The target is an NmrA-like domain-containing protein from the Terrabacteria group.

Target sequence: MIVITGAAGKTGRALTWALAERGVRVRALVRRPEQVAVAVAAGASEAVVGDVTEPSDLAEALAGCEAVYHIAPNVHPDEPAIGRAVIAAAERAGVGRFVFHSVLRPQLRAMPHHEAKARVEEALFESGLAVTVLQPGPYQQNILDARDTIVRIGDYVVPYRVDAPFAAVDLRDVAQAAAVVLCEGGHENAVYELAGPEALTPRSMAAHLAAVLDRPVTARRIDPREWCENARAGGLSGYALDTLTAMFAFYDRHGLTGNPRTLAMLLGRAPTRFEDFARRVFAPDDAHYAPGFQHQVLPSERDSLGSN

Starting binder sequence: MKVDEDFKKKFEELLEKNREEVEEEIKELIKVFESLFELDYSEEEKEKYVKRLFIYLLRKGVSIEEILKII

A model of the two together, with the target as the first chain:
């Protein structure tokens, strides 16, 4: 039995699916009772409703499990304290393996959520646990938050330079790498960056989408101040707003690059290229998919920190 | 069966007809289709997801006859 924290989110559902396809028994820790259904649909053997900030809920969730996969709550100001609580609960439960869903380049302290994950990584390596750390880059799937404006208008709008480079990674590849680490021996005491195979820019992503859609697609930069105003009007506030603002400022100056060799080694194949991802999800003749509402200022707001 | 937008609409109608059984879960149950479409699952994979979801609905008290009408 492997327990996944944060199992109801996009990352947790993808990982649950990958493990279930391998015949692995998954206990999903979900925050609210109504989330049980999505965990079961993804292939969880059981679901436990609990709060990762409550020690008794953690003790119940981890009981009898051989491994923990920890996904932190999205953009939570107490992520380091939550991480330490999950680590302590895992030690008390005597779990054989602890895998942490971290972020690419956690040492980049200009981004508050990167620093928070670096502090969890430090606590993990100070523990008695057998640890593996996964550091995924931004998900290729994050562009789907902009699907409506890309398909209907031909604009891919981002709050950073359209030439900023990213090692964008397919979430399905991340979930498969996580399943490898959980199911195969020899990954203890390792830190793996999980980067996509390319240095993609908003401009090059738009060019790939233009080819797939057989129409013009233009990458455009929105002023980060305008982005903040729209995000605040949409209900984003406090730590989450500050964290995303700092992330976009960093992206504007540097992007976020990485090296795909570790992911390729874990997969036993080349990681998914953005062109192939885009062809699968933006195909012009796929009549069975219709995009939901996507607000146009946050290309990955719902899952903005999924890889990070 | 084909898990597409038409199927999603029929599924939402099923949930509304059975609101007493699933009222608390309706928003989360709809998220299944976000996963099925956004993560680019194959038709075979989507069918596995939907099958697990129907088993959950049966346990919640949704009649098998109503489920069979949308398959």
């Amino acid at each position: 039995m492997i327990v996944i924290t944060g199992a109801a989110g996009k990352t947790g559902r993808a990982l649950t699916w990958a493990l279930a396809e391998r015949g692995v028994r998954v206990r999903a820790l979900v925050r609210r009772p109504e989330q049980v259904a999505v965990a079961v649909a993804a292939g969880a053997s059981e679901a436990v409703v609990g709060d990762v900030t409550e020690p008794s809920d953690l003790a119940e969730a981890l009981a009898g499990c051989e491994a923990v996969y920890h996904i932190a709550p999205n953009v939570h100001p107490d992520e380091p304290a939550i991480g330490r609580a999950v680590i302590a609960a895992a030690e008390r439960a005597g779990v054989g393996r602890f895998v942490f869903h971290s972020v690419l380049r956690p040492q980049l302290r200009a981004m508050p959520h990167h620093e928070a994950k670096a502090r969890v990584e430090e606590a993990l390596f100070e523990s008695g646990l057998a640890v593996t750390v996964l550091q995924p880059g931004p998900y290729q799937q994050n562009i789907l938050d902009a699907r409506d404006t890309i398909v209907r208008i031909g604009d891919y709008v981002v709050p950073y330079r359209v030439d900023a480079p990213f090692a964008a990674v397919d979430l399905r590849d991340v979930a498969q790498a996580a399943a490898v680490v959980l199911c195969e021996g020899g990954h203890e005491n390792a830190v793996y960056e999980l980067a996509g195979p390319e240095a993609l820019t908003p401009r090059s992503m738009a060019a790939h989408l233009a080819a797939v859609l057989d129409r013009p697609v233009t990458a455009r930069r929105i002023d980060p101040r305008e982005w903040c105003e729209n995000a605040r009007a949409g209900g984003l506030s406090g730590y989450a707003l500050d964290t995303l603002t700092a992330m976009f400022a960093f992206y504007d100056r540097h992007g976020l690059t990485g090296n795909p060799r570790t992911l390729a080694m874990l997969l036993g194949r080349a990681p998914t290229r953005f062109e192939d991802f885009a062809r699968r999800v933006f195909a012009p003749d796929d009549a069975h998919y219709a995009p939901g509402f996507q607000h146009q200022v946050l290309p990955s707001e719902r899952d903005s920190l999924g890889s990070n | 069966m084909k898990v597409d937008e038409d199927f999603k609409k029929k599924f939402e109608e099923l949930l509304e007809k059975n609101r007493e059984e699933v009222e608390e879960e309706i928003k989360e149950l709809i998220k299944v289709f976000e996963s099925l479409f956004e993560l680019d699952y194959s038709e075979e994979e989507k069918e596995k997801y939907v099958k697990r979801l129907f088993i959950y609905l049966l346990r919640k008290g949704v009649s098998i006859e109503e489920i069979l009408k949308i398959i």

Every structure and binding effect described here is computed, not measured.

With S35→E, the binder is predicted to bind the target much as before. The binder's S35, in helix 2, makes a hydrogen bond to the target's R13, and glutamate turns this into a salt bridge. Pairing the charges brings no clear predicted gain, so the starting design stays.

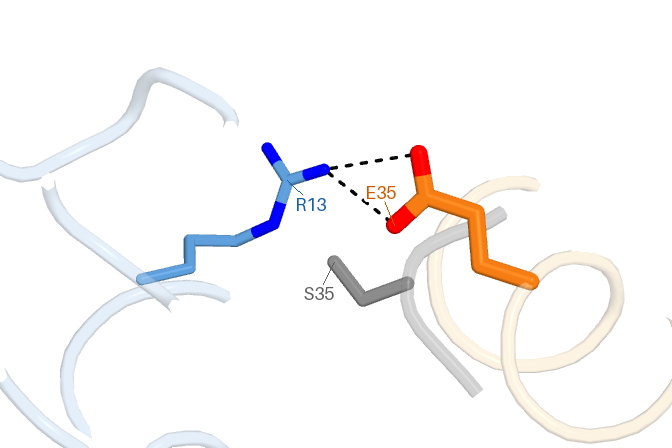
S35→E beside the target's R13, with the old side chain in gray, the new one in orange and the target in blue. Only one of the repeated predictions is pictured each time, with dashes for its possible hydrogen bonds; some don't hold up in repeat predictions, and the text doesn't count them.

Against the target, the R52→P form is predicted to perform far worse than the starting design. The binder's R52, in helix 3, rests against the target's A41 and G43, whereas the proline form cannot be placed reliably. Proline removes the long side chain and lacks the backbone NH that a helix needs, so it probably harms both contact and fold.

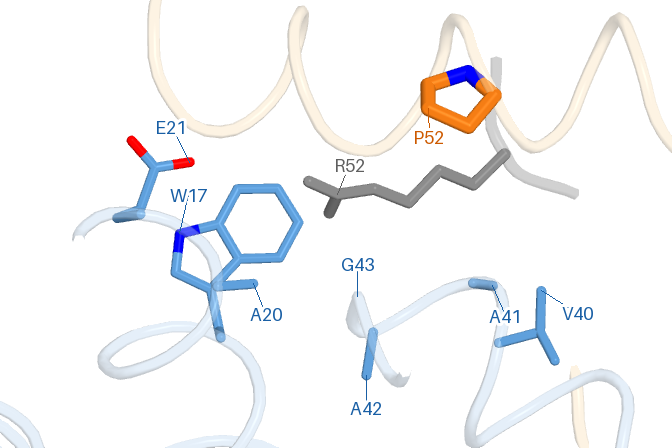
R52→P among the target's W17, E21, A41, A42 and G43.

Following E43→R, the target is expected to be bound worse than by the starting design. The binder's E43, in helix 3, has no lasting partner on the target, yet reversing its charge leaves the complex uncertain. The contacts do not explain this loss.

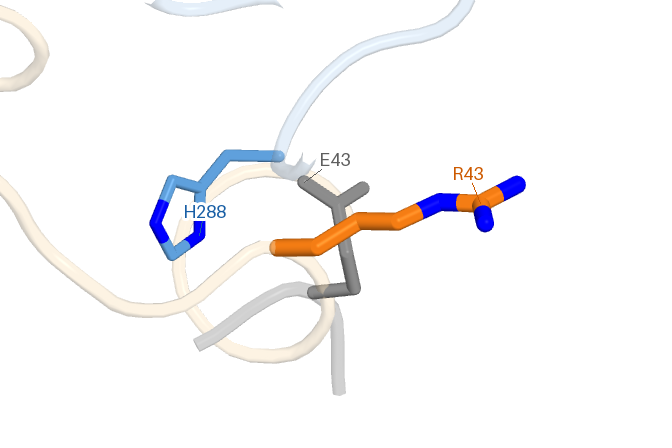
E43→R near the target's H288.

With E28→L, the binder is expected to bind the target less avidly. The binder's E28, in helix 2, forms a salt bridge with the target's R32 and lies against its E34 and Q35. Leucine yields no dependable arrangement, perhaps because a hydrocarbon side chain is a poor match for this polar patch.

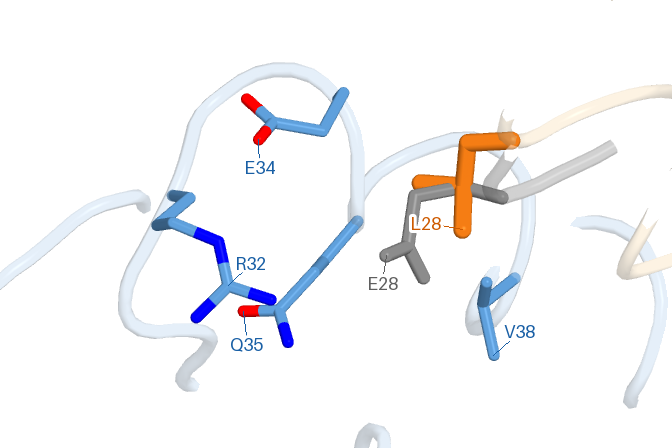
E28→L with the target's R32, E34, Q35 and V38.

Against the target, the form with K46→S, K48→R, R52→K and L53→Y is computed to perform far worse than the starting design. All four lie in the binder's helix 3. Its K48 leans on the target's W17 and pairs with E21, and its R52 meets the target's A41 and G43, while its K46 and L53 make little or no contact. The candidate has no reliable placement, and no single change can be blamed.

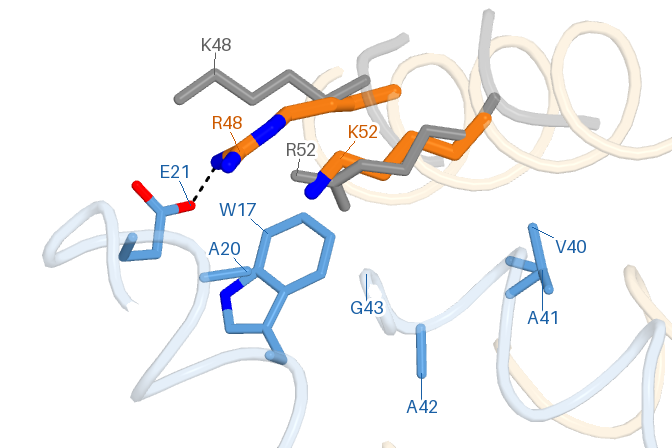
R52→K and K48→R near the target's W17, E21, A41 and G43.

Following D4→E, F37→D, L39→I and Y41→A, the target is predicted to be bound worse than by the starting design. The binder's D4 and F37 have no steady partners. In the loop between helices 2 and 3, however, L39 touches the target's A14, Q141 and L171, and Y41 lies on the target's W17. The new complex is uncertain. Losing the ring or reshaping the leucine could contribute, but neither is tested alone.

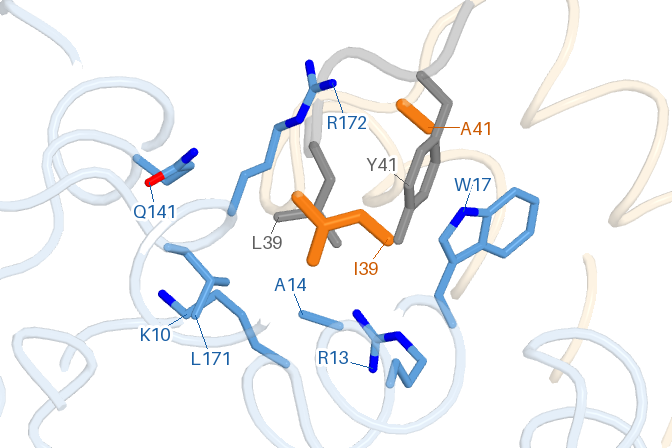
L39→I and Y41→A with the target's A14, W17, Q141 and L171.

With E28→K, Y41→L and Y56→I, the binder is predicted to bind less avidly, so the starting design still stands. Lysine puts a positive charge where glutamate pairs with the target's R32, and the other changes remove rings that meet the target's W17 and A37. Any of these could matter, but no trustworthy complex emerges.

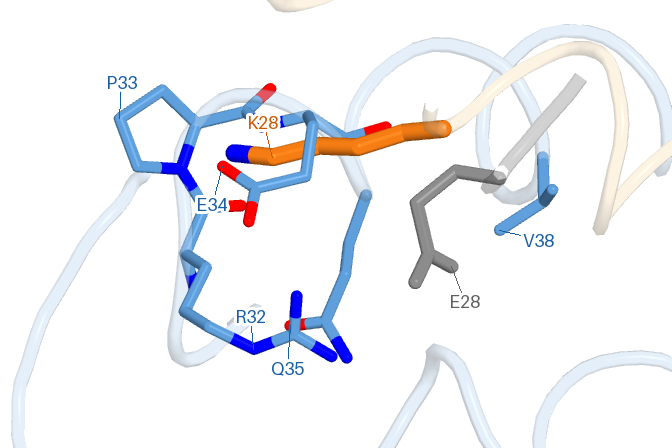
E28→K, overlaid on the earlier design's placement, near the target's R32, E34 and Q35.

Against the target, the form with V32→A, Y41→F, S42→D and I64→K is predicted to perform better, and it becomes the best design so far. The binder's A32 keeps valine's contact with the target's V38, and its F41 keeps a ring on the target's W17. In the binder's loop, D42 now grazes the target's R172, while K64 in helix 4 has no steady partner. The binder's L53 also settles onto the target's A41. The tyrosine hydroxyl seems dispensable, but the credit belongs to the group.

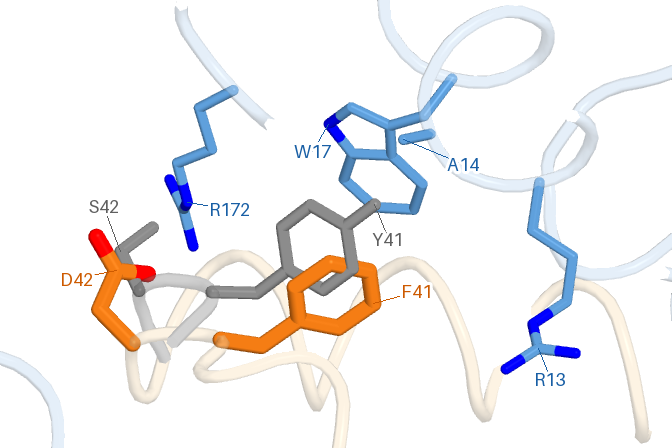
Y41→F and S42→D with the target's R13, A14, W17 and R172.

Following L39→I, F41→Y and R52→L, the target is expected to be bound far worse than by the best design so far. Beforehand, the binder's L39 only brushes the target's R13 and R172, and its F41 lies on the target's W17. Its R52 makes hydrogen bonds to the backbone of the target's A41 and A42. Leucine's side chain cannot make those bonds, which is a plausible cause, although the changes come together and the new arrangement is unresolved.

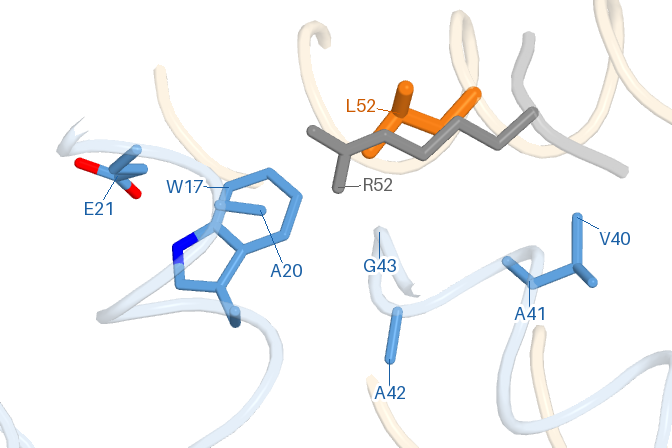
R52→L near the target's E21, A41, A42 and G43.

With K31→F, the binder is expected to bind the target about as before, and the change is not kept. The binder's K31, in helix 2, has no regular partner, whereas phenylalanine reaches the target's V38. The binder shifts, bringing its E28 and A32 onto the target's A37, while its E25 and L29 lose contacts. Gains and losses appear to cancel.

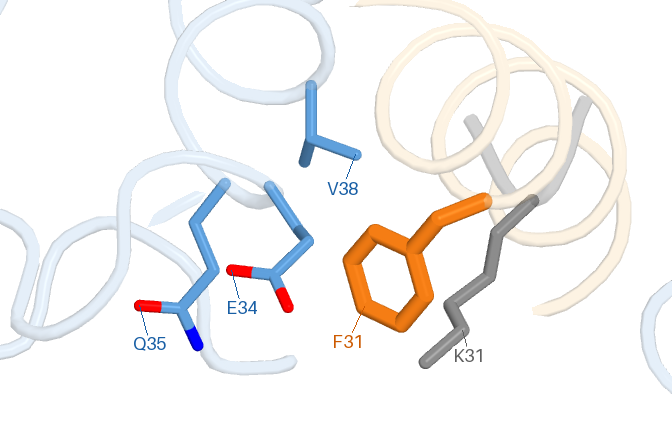
K31→F with the target's E34, Q35 and V38.

Against the target, the form with E25→N, K31→F and F54→L is computed to perform better than the best design so far, and all three are carried forward. The binder's F31 again meets the target's V38, with a similar shift. Its loop position 25 lets go of the target's E34, and position 54 in helix 3 has no steady contact either way. Since K31→F alone makes little difference, the gain seems to need at least one of the other changes, though the contacts do not show why.

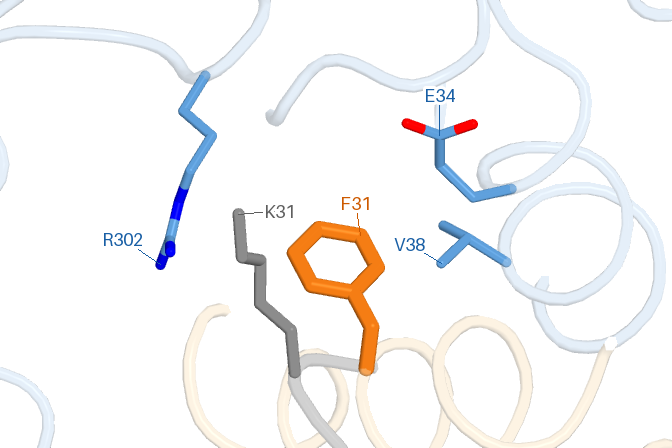
K31→F with the target's E34, V38 and R302.

Following E66→D, the target is predicted to be bound better than by the best design so far, and the change is kept. Neither acid at this helix 4 position holds a contact with the target. Elsewhere, the binder's Y56 gains the target's V36, and its F37 leaves the target's A290. Any effect is presumably indirect.

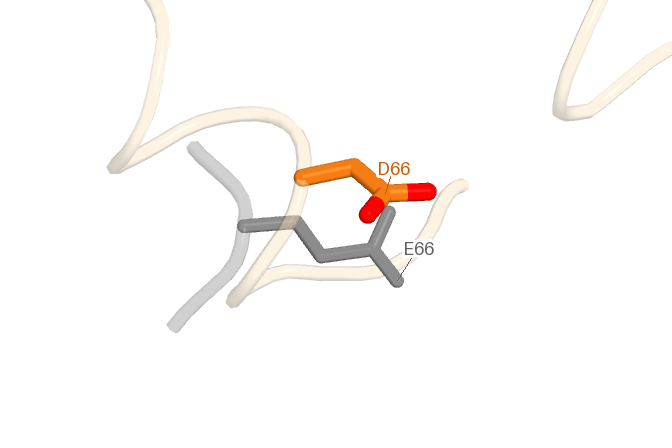
E66→D, with no target residue near enough to draw.

With E28→M, L29→M, D40→V and Y49→F, the binder is predicted to bind far less avidly. The binder's loop residue D40 makes a hydrogen bond to the target's Q141 and salt bridges with its R172 and R280. Valine loses these, although it bonds to both arginines through backbone atoms and touches the target's F277. The binder's M28 loses a hydrogen bond to the backbone of the target's A37, which its M29 now rests against. Its F49 keeps tyrosine's partners, while its Y56 leaves the target's V36 and V40. Lost polar bonds may matter, but no change is isolated.

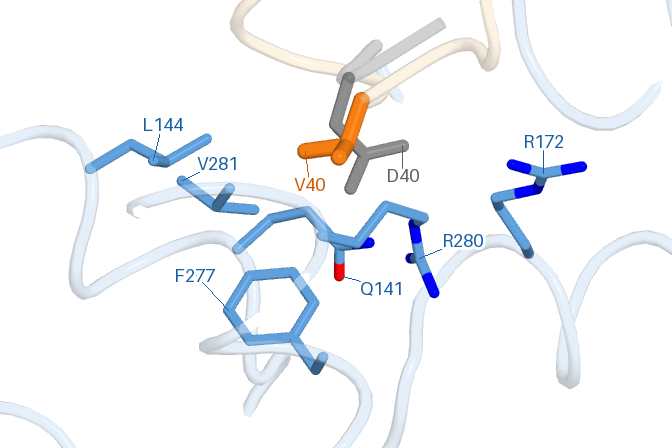
D40→V among the target's Q141, R172, F277, R280 and V281.

Against the target, the D40→N form is predicted to perform far better, and it becomes the best design so far. Asparagine gives up both salt bridges but keeps the hydrogen bond to the target's Q141 and the contact with V281. It also touches the target's F277, and its backbone-mediated hydrogen bond moves from R172 to R280. A reasonable inference is that this partly hydrophobic site prefers a neutral polar group: an amide is cheaper to strip of water than a carboxylate and, unlike valine, can still bond to Q141.

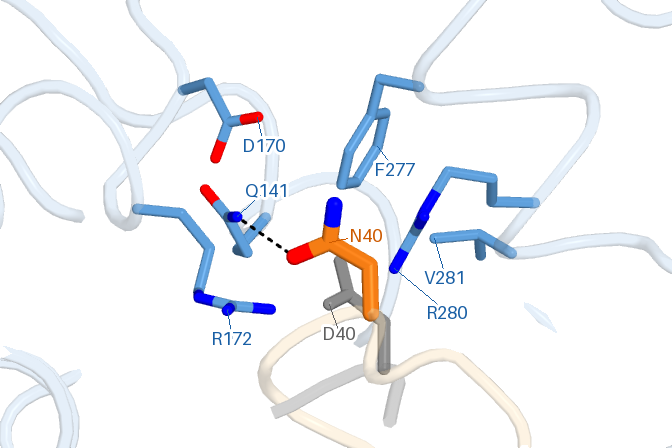
D40→N among the target's Q141, R172, F277, R280 and V281.

Following S35→N, E38→L, Y49→I and Y56→I, the target is expected to be bound far worse than by the best design so far. The binder's S35 touches the target's R13, and its E38 forms a salt bridge with that arginine and a hydrogen bond with the target's H295. The binder's Y49 covers the target's W17, A41 and A42, and its Y56 covers the target's V36, A37 and V40. The candidate has no convincing placement. Removing the acid or the broad rings could each be costly.

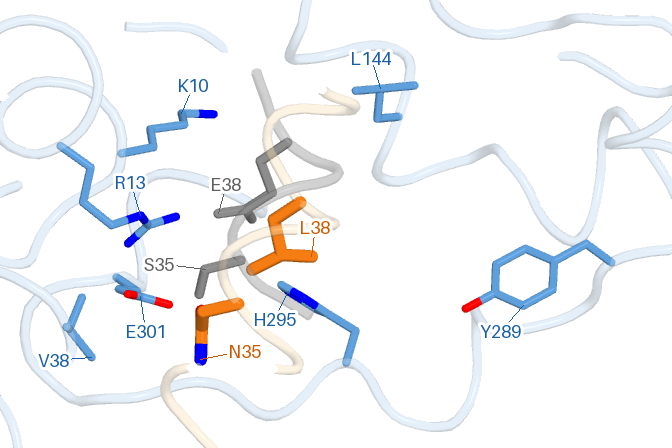
E38→L and S35→N with the target's R13, L144, Y289 and H295.

With E28→Q, E34→D and F41→W, the binder is expected to bind the target far less avidly. The binder's Q28 removes a close approach of like charges with the target's E34. The binder's own position 34, in helix 2, moves from the target's Y289 to F293, and its W41 stays on the target's W17 but leaves R172. Nearby, the binder's L39, N40 and E45 lose polar bonds to the target's R172, Q141 and R280, respectively. The larger ring may disturb the loop, though it is not tested alone.

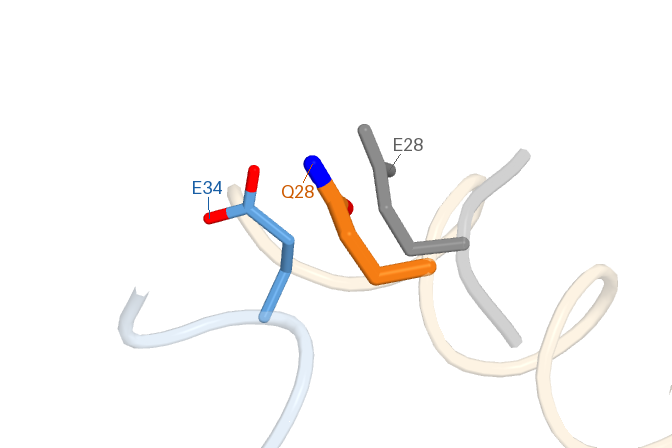
E28→Q beside the target's E34.

The best design overall is the one completed by D40→N, and it is predicted to bind far better than the start. It carries E25→N, K31→F, V32→A, D40→N, Y41→F, S42→D, F54→L, I64→K and E66→D.

Final binder sequence: MKVDEDFKKKFEELLEKNREEVEENIKELIFAFESLFELNFDEEEKEKYVKRLLIYLLRKGVSKEDILKII

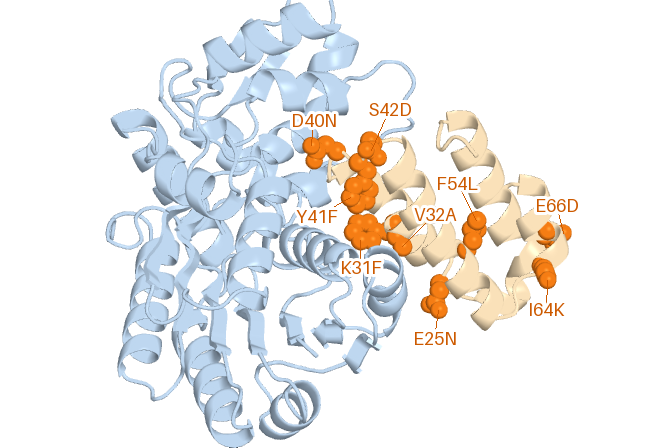
The whole final complex, with the target in pale blue, the binder in pale orange and side chains that differ from the start as orange spheres.

The predictions favor a binder that engages this target through helix 2, helix 3 and the loop between them. The clearest preference is for neutral, hydrogen-bonding asparagine at binder position 40, facing the target's Q141, F277 and V281. Beside it, the favored design has leucine at 39 and phenylalanine at 41, the latter against the target's W17. Its helix 2 offers an acid at 38 to the target's R13 and a small side chain at 32 to the target's A37 and V38. Its helix 3 places an acid at 45 by the target's R172 and R280, long basic side chains at 48 and 52 by the target's E21, and tyrosines at 49 and 56 over the target's valine- and alanine-rich helix. Most of these preferences rest on modelled contacts and grouped changes, so they are less certain.

Single changes argue against proline at binder position 52, arginine at 43 and leucine at 28. More tentatively, the predictions favor keeping the rings at 41 and 56, and avoiding isoleucine at 39, valine at 40 and tryptophan at 41.